Researcher: The target is a Rieske 2Fe-2S domain-containing protein from Acidobacteriota, possibly just one domain of it: MEIKSQLADTTSSSTQTEALKGNQFHVKDVPAGSSLLVGDAVVFNAAGSFCATQAKCPHKQGPLNEGSFDGSTVTCPWHGSQFNVCSGAVLRGPAVDALKTYSVVVVEGEIGRVEAV

The starting antibody Fv, numbered sequentially along each chain, is: VH: EVQLQESGPSLVKPSQTLSLTCSVTGDDNDDDEWSWIRKFPGNKLEYMGYINDNGYTNYHPSLKSRISITRDTSKNQHYLQLSSVTTEDTATYYCANEDGEYWGEGTLVTVSA VL: DIVLTQSPATLSVTPGDSVSLSCRASQSIRKILHWYQQKSHESPRLLIKYATESVSGIPSRFSGSGSGTDFTLSINSVETEDFGMYFCQQSKFGQATFGGGTKLEIK

The predicted pose of the binder on its target:
């Protein structure tokens, strides 16, 4: 995981009205306790901390962005597997594999970017 | 060419335990999950529950105190036990994979004194 | 429990007609809704999964639509082998329930 990439998308300090890239999101669109599908990942705001995981449940590919999220735990809508959104750890089956996680880099508190690790 | 077949008694007395076996042939996929469904007189279907290949089970809440679904992966078999049956448990019982793509032929179980 | 209400209870049609069968959920199930056919003396047969996804081996005259609470199974040009019962099933969070069914009959 490369912290150096945090500055990769700091193209200007001017107005942030440009179109978002496919791995980006507006921070204001993901308030605490919410989540958002960004590309092939879901970004979660876990009590002010952004965490990102694969969007598909490892059990049967259920869409995690359509499940429920309580601020720390996502529940898959298909079969009810539960995961910690920051660590990816399985908290309840039927899934047995942890979620793949991603880094989230925030630029000046306005734009978040999901990065592969 | 997956095939499922239910087997077990067709007549069970009230208060006894209903026990059925689902035998699976032609399936090499270890990821499959197995369900039990029943159809009452009057064409009402009830999803009873499922078991996955790791032993995780999920049961219909109304049956949770009476139902047990188990498996023996070495025999490619899954089992339904329903305790304390009444005449209201009379139904045709099906096993199926959880996705619902493969079903057994069903077996009628009558609960009668 | 999520209740599924199917309508009409009975639908009488002539082969060649196009029909729509309704399933309504008591709360949003997004697209986690499946359609089954069951003919007399047969096991249920999966027709459509996740509201709109086709199933291998099912004739293309069967299609599904809807999301949230309102769902439709469409049969374009009903054939004589299509008569029987049709059930919707939701499986949200693995807690599956079935609707009461629609009987599709000739006439």
């Amino acid at each position: 995981m490369e912290i150096k990439s945090q500055l990769a998308d700091t193209t200007s300090s001017s107005t942030q009205t440009e179109a978002l890239k496919g791995n980006q999101f507006h921070v204001k669109d993901v308030p605490a306790g919410s989540s958002l599908l960004v590309g092939d990942a879901v970004v979660f705001n876990a009590a002010g901390s952004f965490c990102a995981t694969q969007a598909k449940c490892p059990h049967k590919q259920g869409p995690l962005n359509e499940g429920s999220f309580d601020g720390s735990t996502v529940t898959c809508p298909w079969h009810g597997s539960q995961f910690n959104v920051c660590s990816g750890a399985v908290l309840r089956g039927p899934a047995v594999d942890a979620l793949k996680t991603y880094s989230v880099v925030v630029v000046e508190g306005e734009i978040g970017r999901v990065e592969a690790v | 060419e997956v095939q499922l077949q239910e087997s077990g008694p067709s007549l069970v007395k009230p208060s006894q335990t209903l026990s059925l076996t689902c035998s699976v042939t032609g399936d090499d996929n270890d990821d499959d999950e197995w369900s039990w469904i029943r159809k009452f007189p009057g064409n009402k279907l009830e999803y009873m529950g499922y078991i996955n290949d790791n032993g995780y089970t999920n049961y219909h809440p109304s049956l949770k105190s009476r139902i047990s679904i188990t498996r023996d992966t070495s025999k490619n078999q899954h089992y339904l036990q329903l305790s304390s049956v009444t005449t209201e448990d009379t139904a045709t019982y099906y096993c199926a994979n959880e996705d619902g793509e493969y079903w057994g032929e069903g077996t009628l179980v009558t609960v009668s004194a | 429990d999520i209740v599924l209400t199917q309508s009409p209870a009975t639908l009488s049609v002539t082969p060649g007609d196009s029909v729509s069968l309704s399933c309504r959920a008591s709360q949003s199930i997004r697209k986690i809704l499946h359609w089954y056919q069951q003919k007399s003396h047969e096991s249920p047969r999966l027709l459509i999964k996740y509201a709109t996804e086709s199933v291998s081996g099912i004739p293309s005259r069967f299609s599904g639509s809807g999301s949230g609470t309102d769902f439709t199974l469409s049969i374009n040009s009903v054939e004589t082998e299509d008569f029987g019962m049709y059930f919707c099933q939701q499986s949200k969070f693995g807690q599956a329930t079935f609707g009461g069914g629609t009987k599709l009959e000739i006439k």

Modeller: All structures and binding outcomes here are computed, not measured.

Researcher: The first trial changes light-chain Ile32 to Asn and Phe93 to Leu. Ile32 rests against target Pro77 and Trp78. Phe93 covers target Thr75, Cys76 and Pro77, with backbone hydrogen bonds to Pro77 and Trp78. What happens?

Modeller: Predicted binding is far weaker, and the antibody cannot be placed reliably. Losing a nonpolar side chain and an aromatic ring probably strips cover from target Pro77, though the two effects cannot be separated.

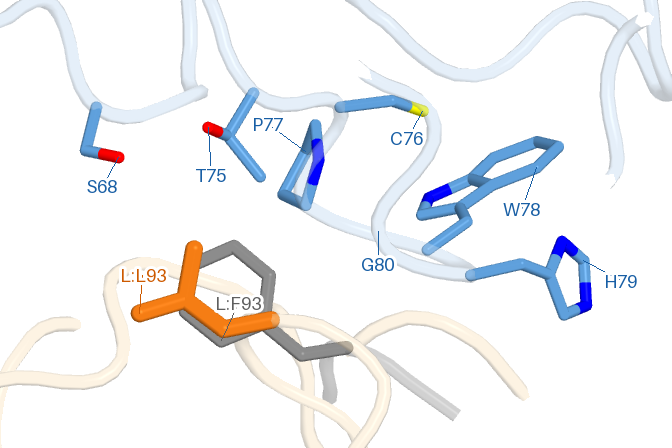
Light-chain Phe93 to Leu is shown with target Thr75 through Gly80, with the old side chain gray, the new one orange and the target blue. In every panel, a dashed line is a polar contact in that particular model; the discussion ignores those that don't recur across predictions.

Researcher: What about light-chain Phe93 to Tyr, with heavy-chain Asp31 to Lys? Asp31 only grazes target Lys60.

Modeller: The pair is predicted to be neutral, so the starting sequence remains the working design. Lys31 finds no lasting contact. Tyr93 still covers target Thr75 to Pro77 and gains a hydrogen bond to the Ser68 backbone, but loses the one to Trp78. Keeping the ring seems to preserve the fit.

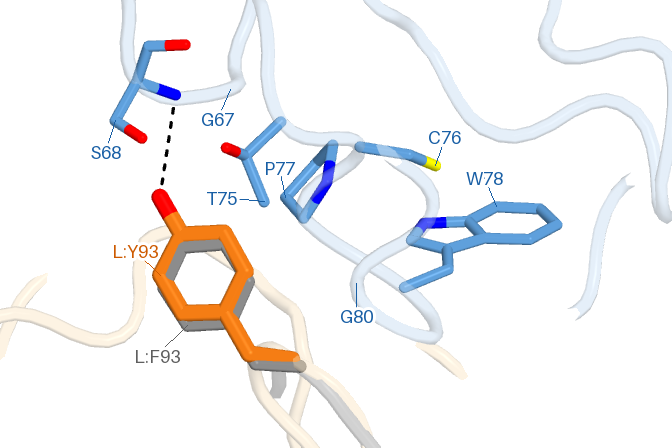
Light-chain Phe93 to Tyr is shown with target residues including Ser68, Thr75, Cys76 and Pro77.

Researcher: Heavy-chain Tyr56 lies against target Gly93 and Pro94, and heavy-chain Asp99 brushes target Lys60. Suppose we change Tyr56 to Ala and Asp99 to Asn?

Modeller: The calculation strongly disfavors that, and no dependable complex emerges. Alanine cannot supply a ring's broad surface, which is a plausible cause, but removing a negative charge near target Lys60 may also matter.

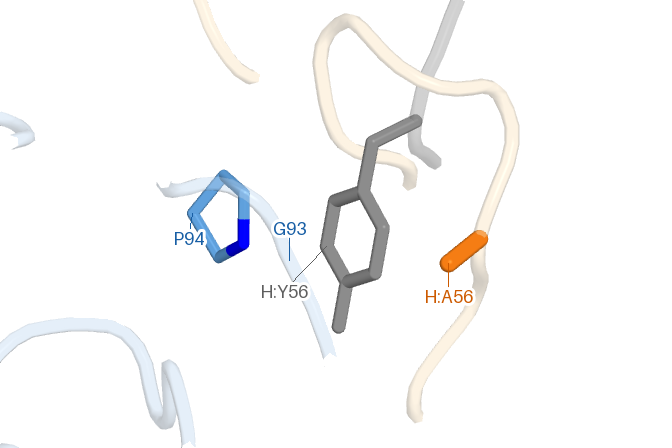
Heavy-chain Tyr56 to Ala is shown with target Gly93 and Pro94.

Researcher: And light-chain Ile32 to Val alone, at its contact with target Pro77 and Trp78?

Modeller: It is expected to hurt. Valine only skims Pro77 and no longer reaches Trp78, while heavy-chain Asn54 loses its close contact with target Val96. Isoleucine's extra carbon apparently helps fill this nonpolar spot.

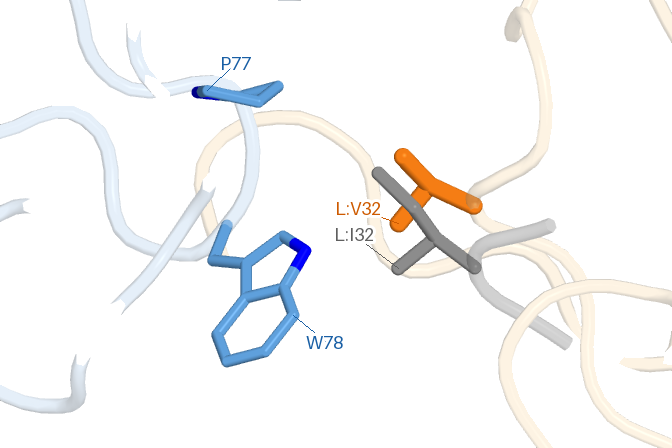
Light-chain Ile32 to Val is shown with target Pro77 and Trp78.

Researcher: Next come heavy-chain Tyr56 to Trp, over target Gly93 and Pro94, and light-chain Lys92 to Ile. Lys92 has only glancing contact with target Pro77 and Trp78.

Modeller: Together they are predicted to boost binding, and both enter the working design. Each keeps its predecessor's contacts, while heavy-chain Asn54 loosens against target Val96. A broader ring could cover Pro94 better, and isoleucine could suit its nonpolar neighbors better than lysine, but neither can be credited alone.

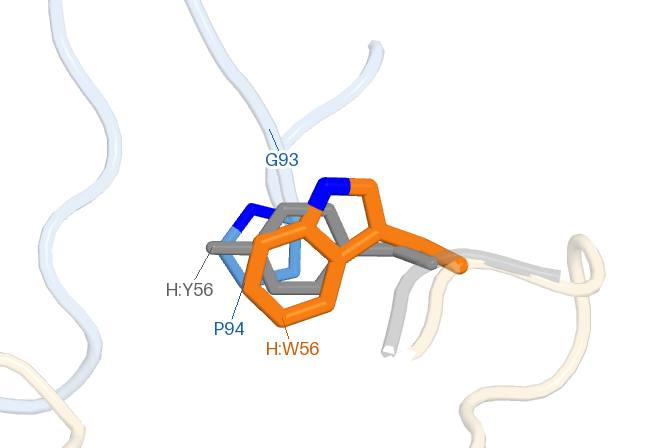
Heavy-chain Tyr56 to Trp is shown with target Gly93 and Pro94.

Researcher: From there, what do heavy-chain Trp56 to Phe and Asp28 to Ile do? Trp56 sits on target Gly93 and Pro94, while Asp28 has no persistent partner.

Modeller: Predicted binding is essentially unchanged, and neither is kept. Ile28 makes no lasting contact either, and Phe56 covers the same two target residues. This suggests that a flat aromatic face matters more than the particular ring.

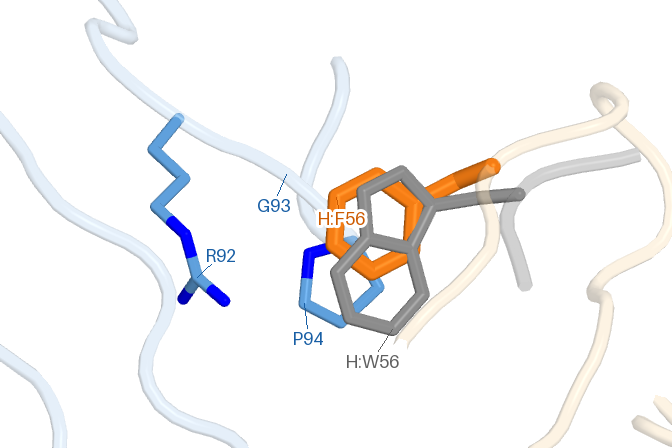
Heavy-chain Trp56 to Phe is shown with target Arg92, Gly93 and Pro94.

Researcher: Consider heavy-chain Asn54 to Ser with light-chain Tyr50 to Leu. Asn54 now just brushes target Val96, and Tyr50 leans on target Trp78.

Modeller: The calculation has no real preference, so the working design stands. Ser54 is similarly marginal, Leu50 still meets Trp78, and light-chain Phe93 adds contact with target Ser68. Leucine seems able to stand in for the ring.

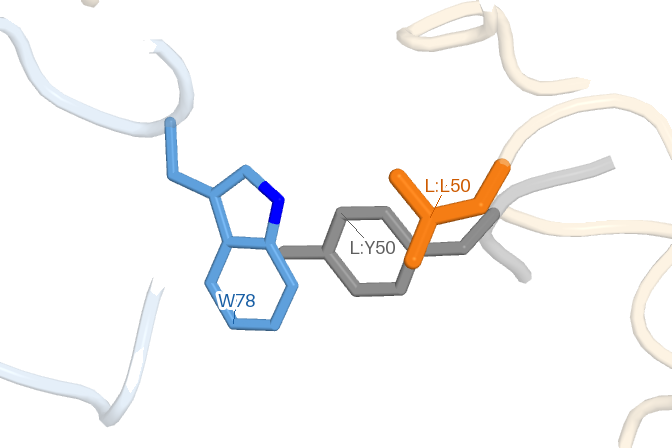
Light-chain Tyr50 to Leu is shown with target Trp78.

Researcher: What of heavy-chain Tyr50 to Ile and light-chain Gly94 to Phe? That tyrosine lightly contacts target His79 and Pro94, and the glycine forms a backbone hydrogen bond with target Trp78.

Modeller: They are predicted to be severely deleterious, leaving no trustworthy binding arrangement. Glycine allows backbones to approach closely, so phenylalanine may crowd that bond. The lost tyrosine could contribute too.

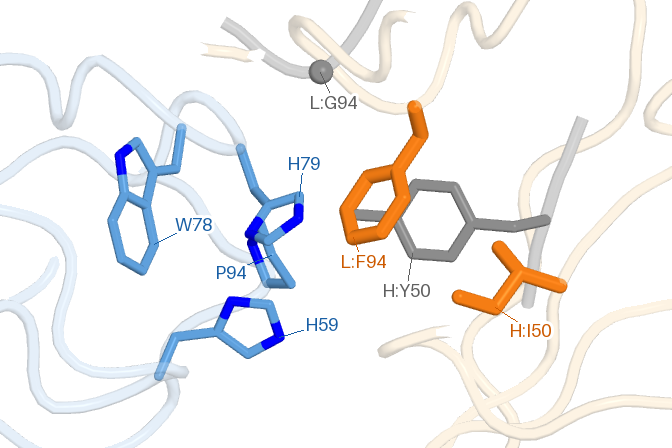
Light-chain Gly94 to Phe and heavy-chain Tyr50 to Ile are shown with target His59, Trp78, His79 and Pro94.

Researcher: Heavy-chain Glu33 hydrogen-bonds to target His59 and presses against both it and Lys60. How does Glu33 to Leu fare?

Modeller: It is predicted to be neutral and is not adopted, although the contacts rearrange. Leu33 meets target His79 and Pro94, while heavy-chain Glu98 loses its hydrogen bond and packing with His79. Heavy-chain Asp30, Asp32 and Tyr50 gain hydrogen bonds to target Lys60, His59 and His79, respectively. These gains may offset the losses.

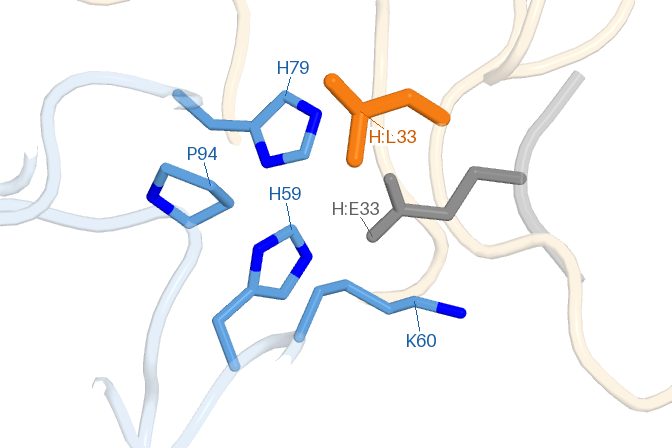
Heavy-chain Glu33 to Leu is shown with target His59, Lys60, His79 and Pro94.

Researcher: Light-chain Arg30 lies against target Glu66 and hydrogen-bonds to its backbone. What about Arg30 to Tyr?

Modeller: That replacement is predicted to diminish binding. Tyrosine only grazes Glu66, so it appears to give up the hydrogen bond without providing close packing in return.

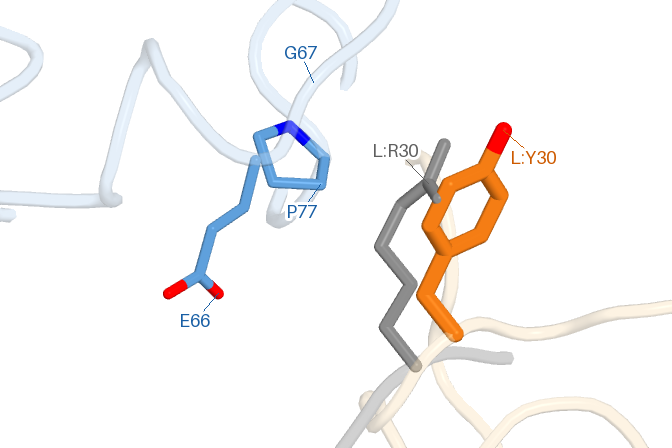
Light-chain Arg30 to Tyr is shown with target Glu66, Gly67 and Pro77.

Researcher: What does light-chain Tyr50 to Leu do by itself, against target Trp78?

Modeller: It is expected to make little difference, and tyrosine stays. Leucine maintains the Trp78 contact. Elsewhere, heavy-chain Asn54 regains target Val96 and light-chain Arg30 loses its packing against target Glu66. Aromatic stacking seems unnecessary at light-chain position 50.

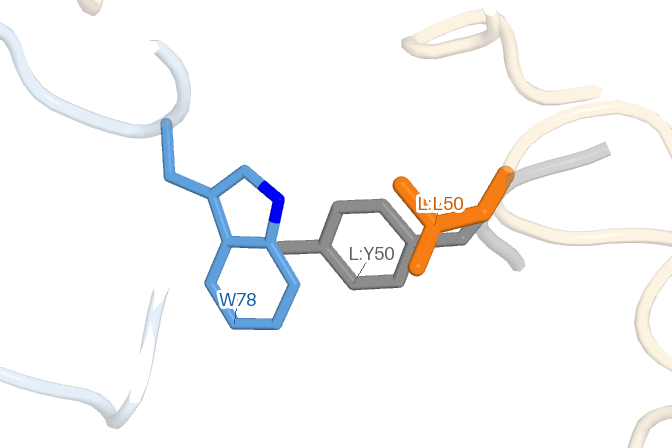
Light-chain Tyr50 to Leu is shown beside target Trp78.

Researcher: Take heavy-chain Tyr50 to Phe, near target His79 and Pro94, with light-chain Gly94 to Glu, at the backbone bond to target Trp78.

Modeller: Predicted binding is much weaker, with no reliable placement of the antibody. The tyrosine loses only its hydroxyl, so suspicion falls on adding bulk and charge at Gly94. That remains an inference, since both trials at this glycine also alter heavy-chain Tyr50.

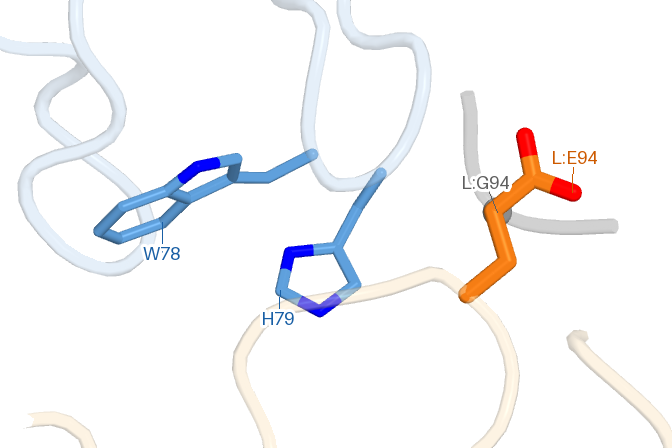
Light-chain Gly94 to Glu is shown with target Trp78 and His79.

Researcher: And light-chain Tyr50 to Val, at the contact with target Trp78?

Modeller: The calculation disfavors it. Valine makes no sustained contact with the target. Tyrosine and leucine both reach Trp78, so valine is probably too short.

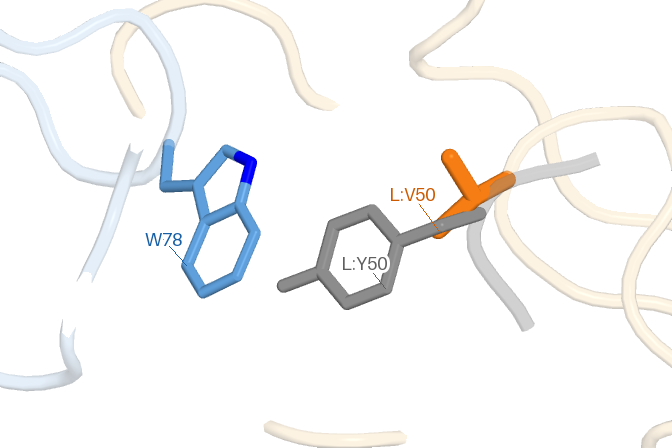
Light-chain Tyr50 to Val is shown with target Trp78.

Researcher: Heavy-chain Asn52 makes only faint contact with target Pro94 in the working design. What follows from Asn52 to Ser?

Modeller: It is predicted to be beneficial and is carried forward. Ser52 only skims target His59 and Pro94, but heavy-chain Asn54 gains a hydrogen bond to the Pro94 backbone. The benefit may be indirect, with the smaller side chain letting its neighbor settle into place.

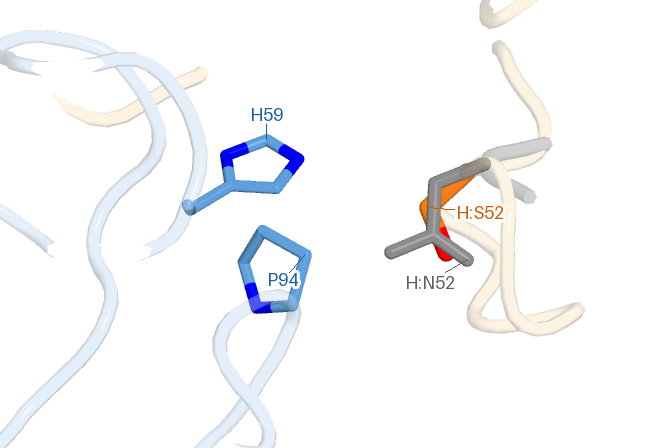
Heavy-chain Asn52 to Ser is shown with target His59 and Pro94, with the old binder laid onto the new pose.

Researcher: Light-chain Arg30 now hydrogen-bonds to the backbones of target Glu66 and Gly67. How about Arg30 to Leu?

Modeller: Predicted binding is stronger, so leucine joins the working design. It nestles against target Glu66 and Pro77, while heavy-chain Trp56 loses a contact with target Arg92. Snug nonpolar contact apparently outweighs the lost hydrogen bonds, and tyrosine's longer, rigid side chain may be unable to fit the same way.

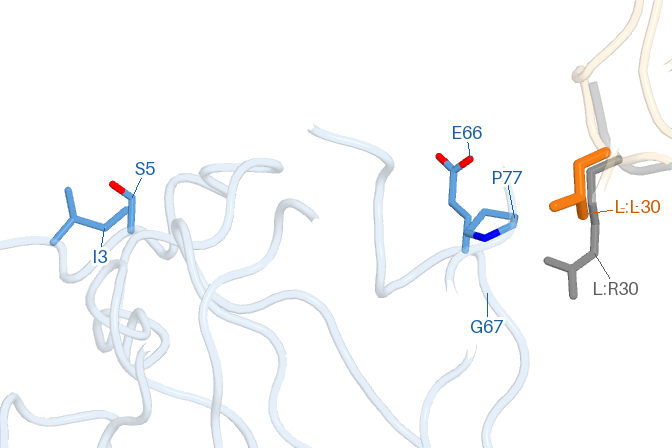
Light-chain Arg30 to Leu is shown with target residues including Glu66, Gly67 and Pro77.

Researcher: What about heavy-chain Asn54 to Gly, where the asparagine hydrogen-bonds to the backbone of target Pro94?

Modeller: The replacement is predicted to be neutral, and asparagine is retained. Gly54 has no stable contact. Heavy-chain Asp31 loses its hydrogen bond to target Lys60 and heavy-chain Tyr50 its packing with target His79, while heavy-chain Glu33 gains packing against target His59. The contacts do not readily explain this result, which casts doubt on the Asn54 bond as the reason Ser52 is favored.

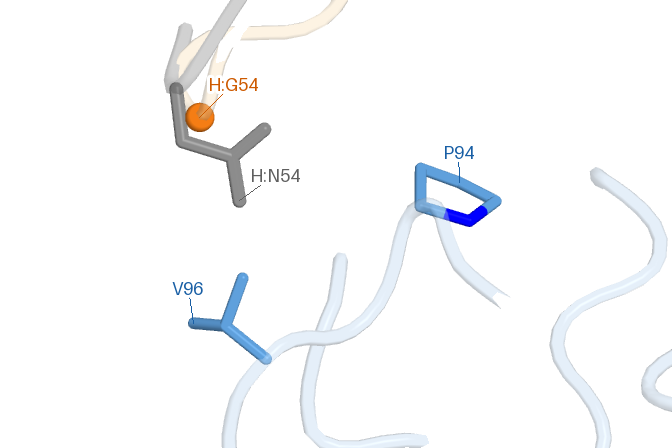
Heavy-chain Asn54 to Gly is shown with target Pro94 and Val96.

Researcher: Which design is best overall?

Modeller: The one combining heavy-chain Asn52 to Ser and Tyr56 to Trp with light-chain Arg30 to Leu and Lys92 to Ile. Its predicted binding is far stronger than the start's, and its interface is modelled with confidence: VH: EVQLQESGPSLVKPSQTLSLTCSVTGDDNDDDEWSWIRKFPGNKLEYMGYISDNGWTNYHPSLKSRISITRDTSKNQHYLQLSSVTTEDTATYYCANEDGEYWGEGTLVTVSA VL: DIVLTQSPATLSVTPGDSVSLSCRASQSILKILHWYQQKSHESPRLLIKYATESVSGIPSRFSGSGSGTDFTLSINSVETEDFGMYFCQQSIFGQATFGGGTKLEIK

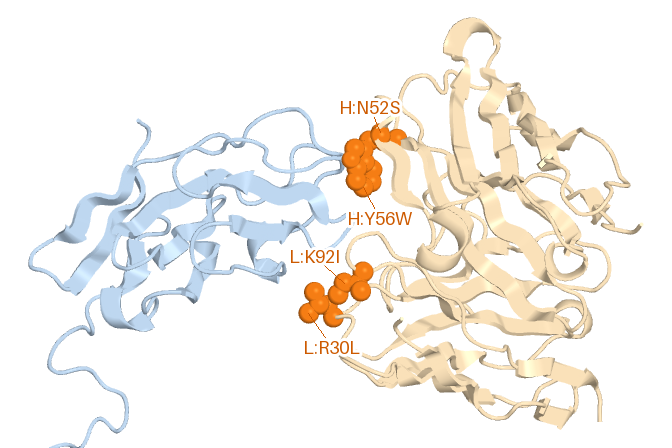
The final complex is shown with the target pale blue, the binder pale orange and the side chains that differ from the start as orange spheres.

Researcher: So what does this target want from a binder?

Modeller: The predictions chiefly favor nonpolar cover around target Pro77 and Trp78. On the light chain, that means leucine at 30, isoleucine at 32, tyrosine or leucine at 50, and an aromatic ring at 93. Ile92 adds contact with Pro77, and Gly94 is best preserved for its backbone bond to Trp78.

On the heavy chain, they favor an aromatic ring at 56 over target Gly93 and Pro94, with a small serine at 52. Asp31, Glu33, Tyr50 and Glu98 engage target His59, Lys60 and His79, although position 33 tolerates leucine and nearby position 54 tolerates glycine.

The calculations argue against valine at light-chain 32 or 50 and tyrosine at light-chain 30. On the less certain evidence of paired replacements, they also discourage a polar residue at light-chain 32, losing the rings at light-chain 93 or heavy-chain 56, and altering light-chain Gly94 or heavy-chain Tyr50.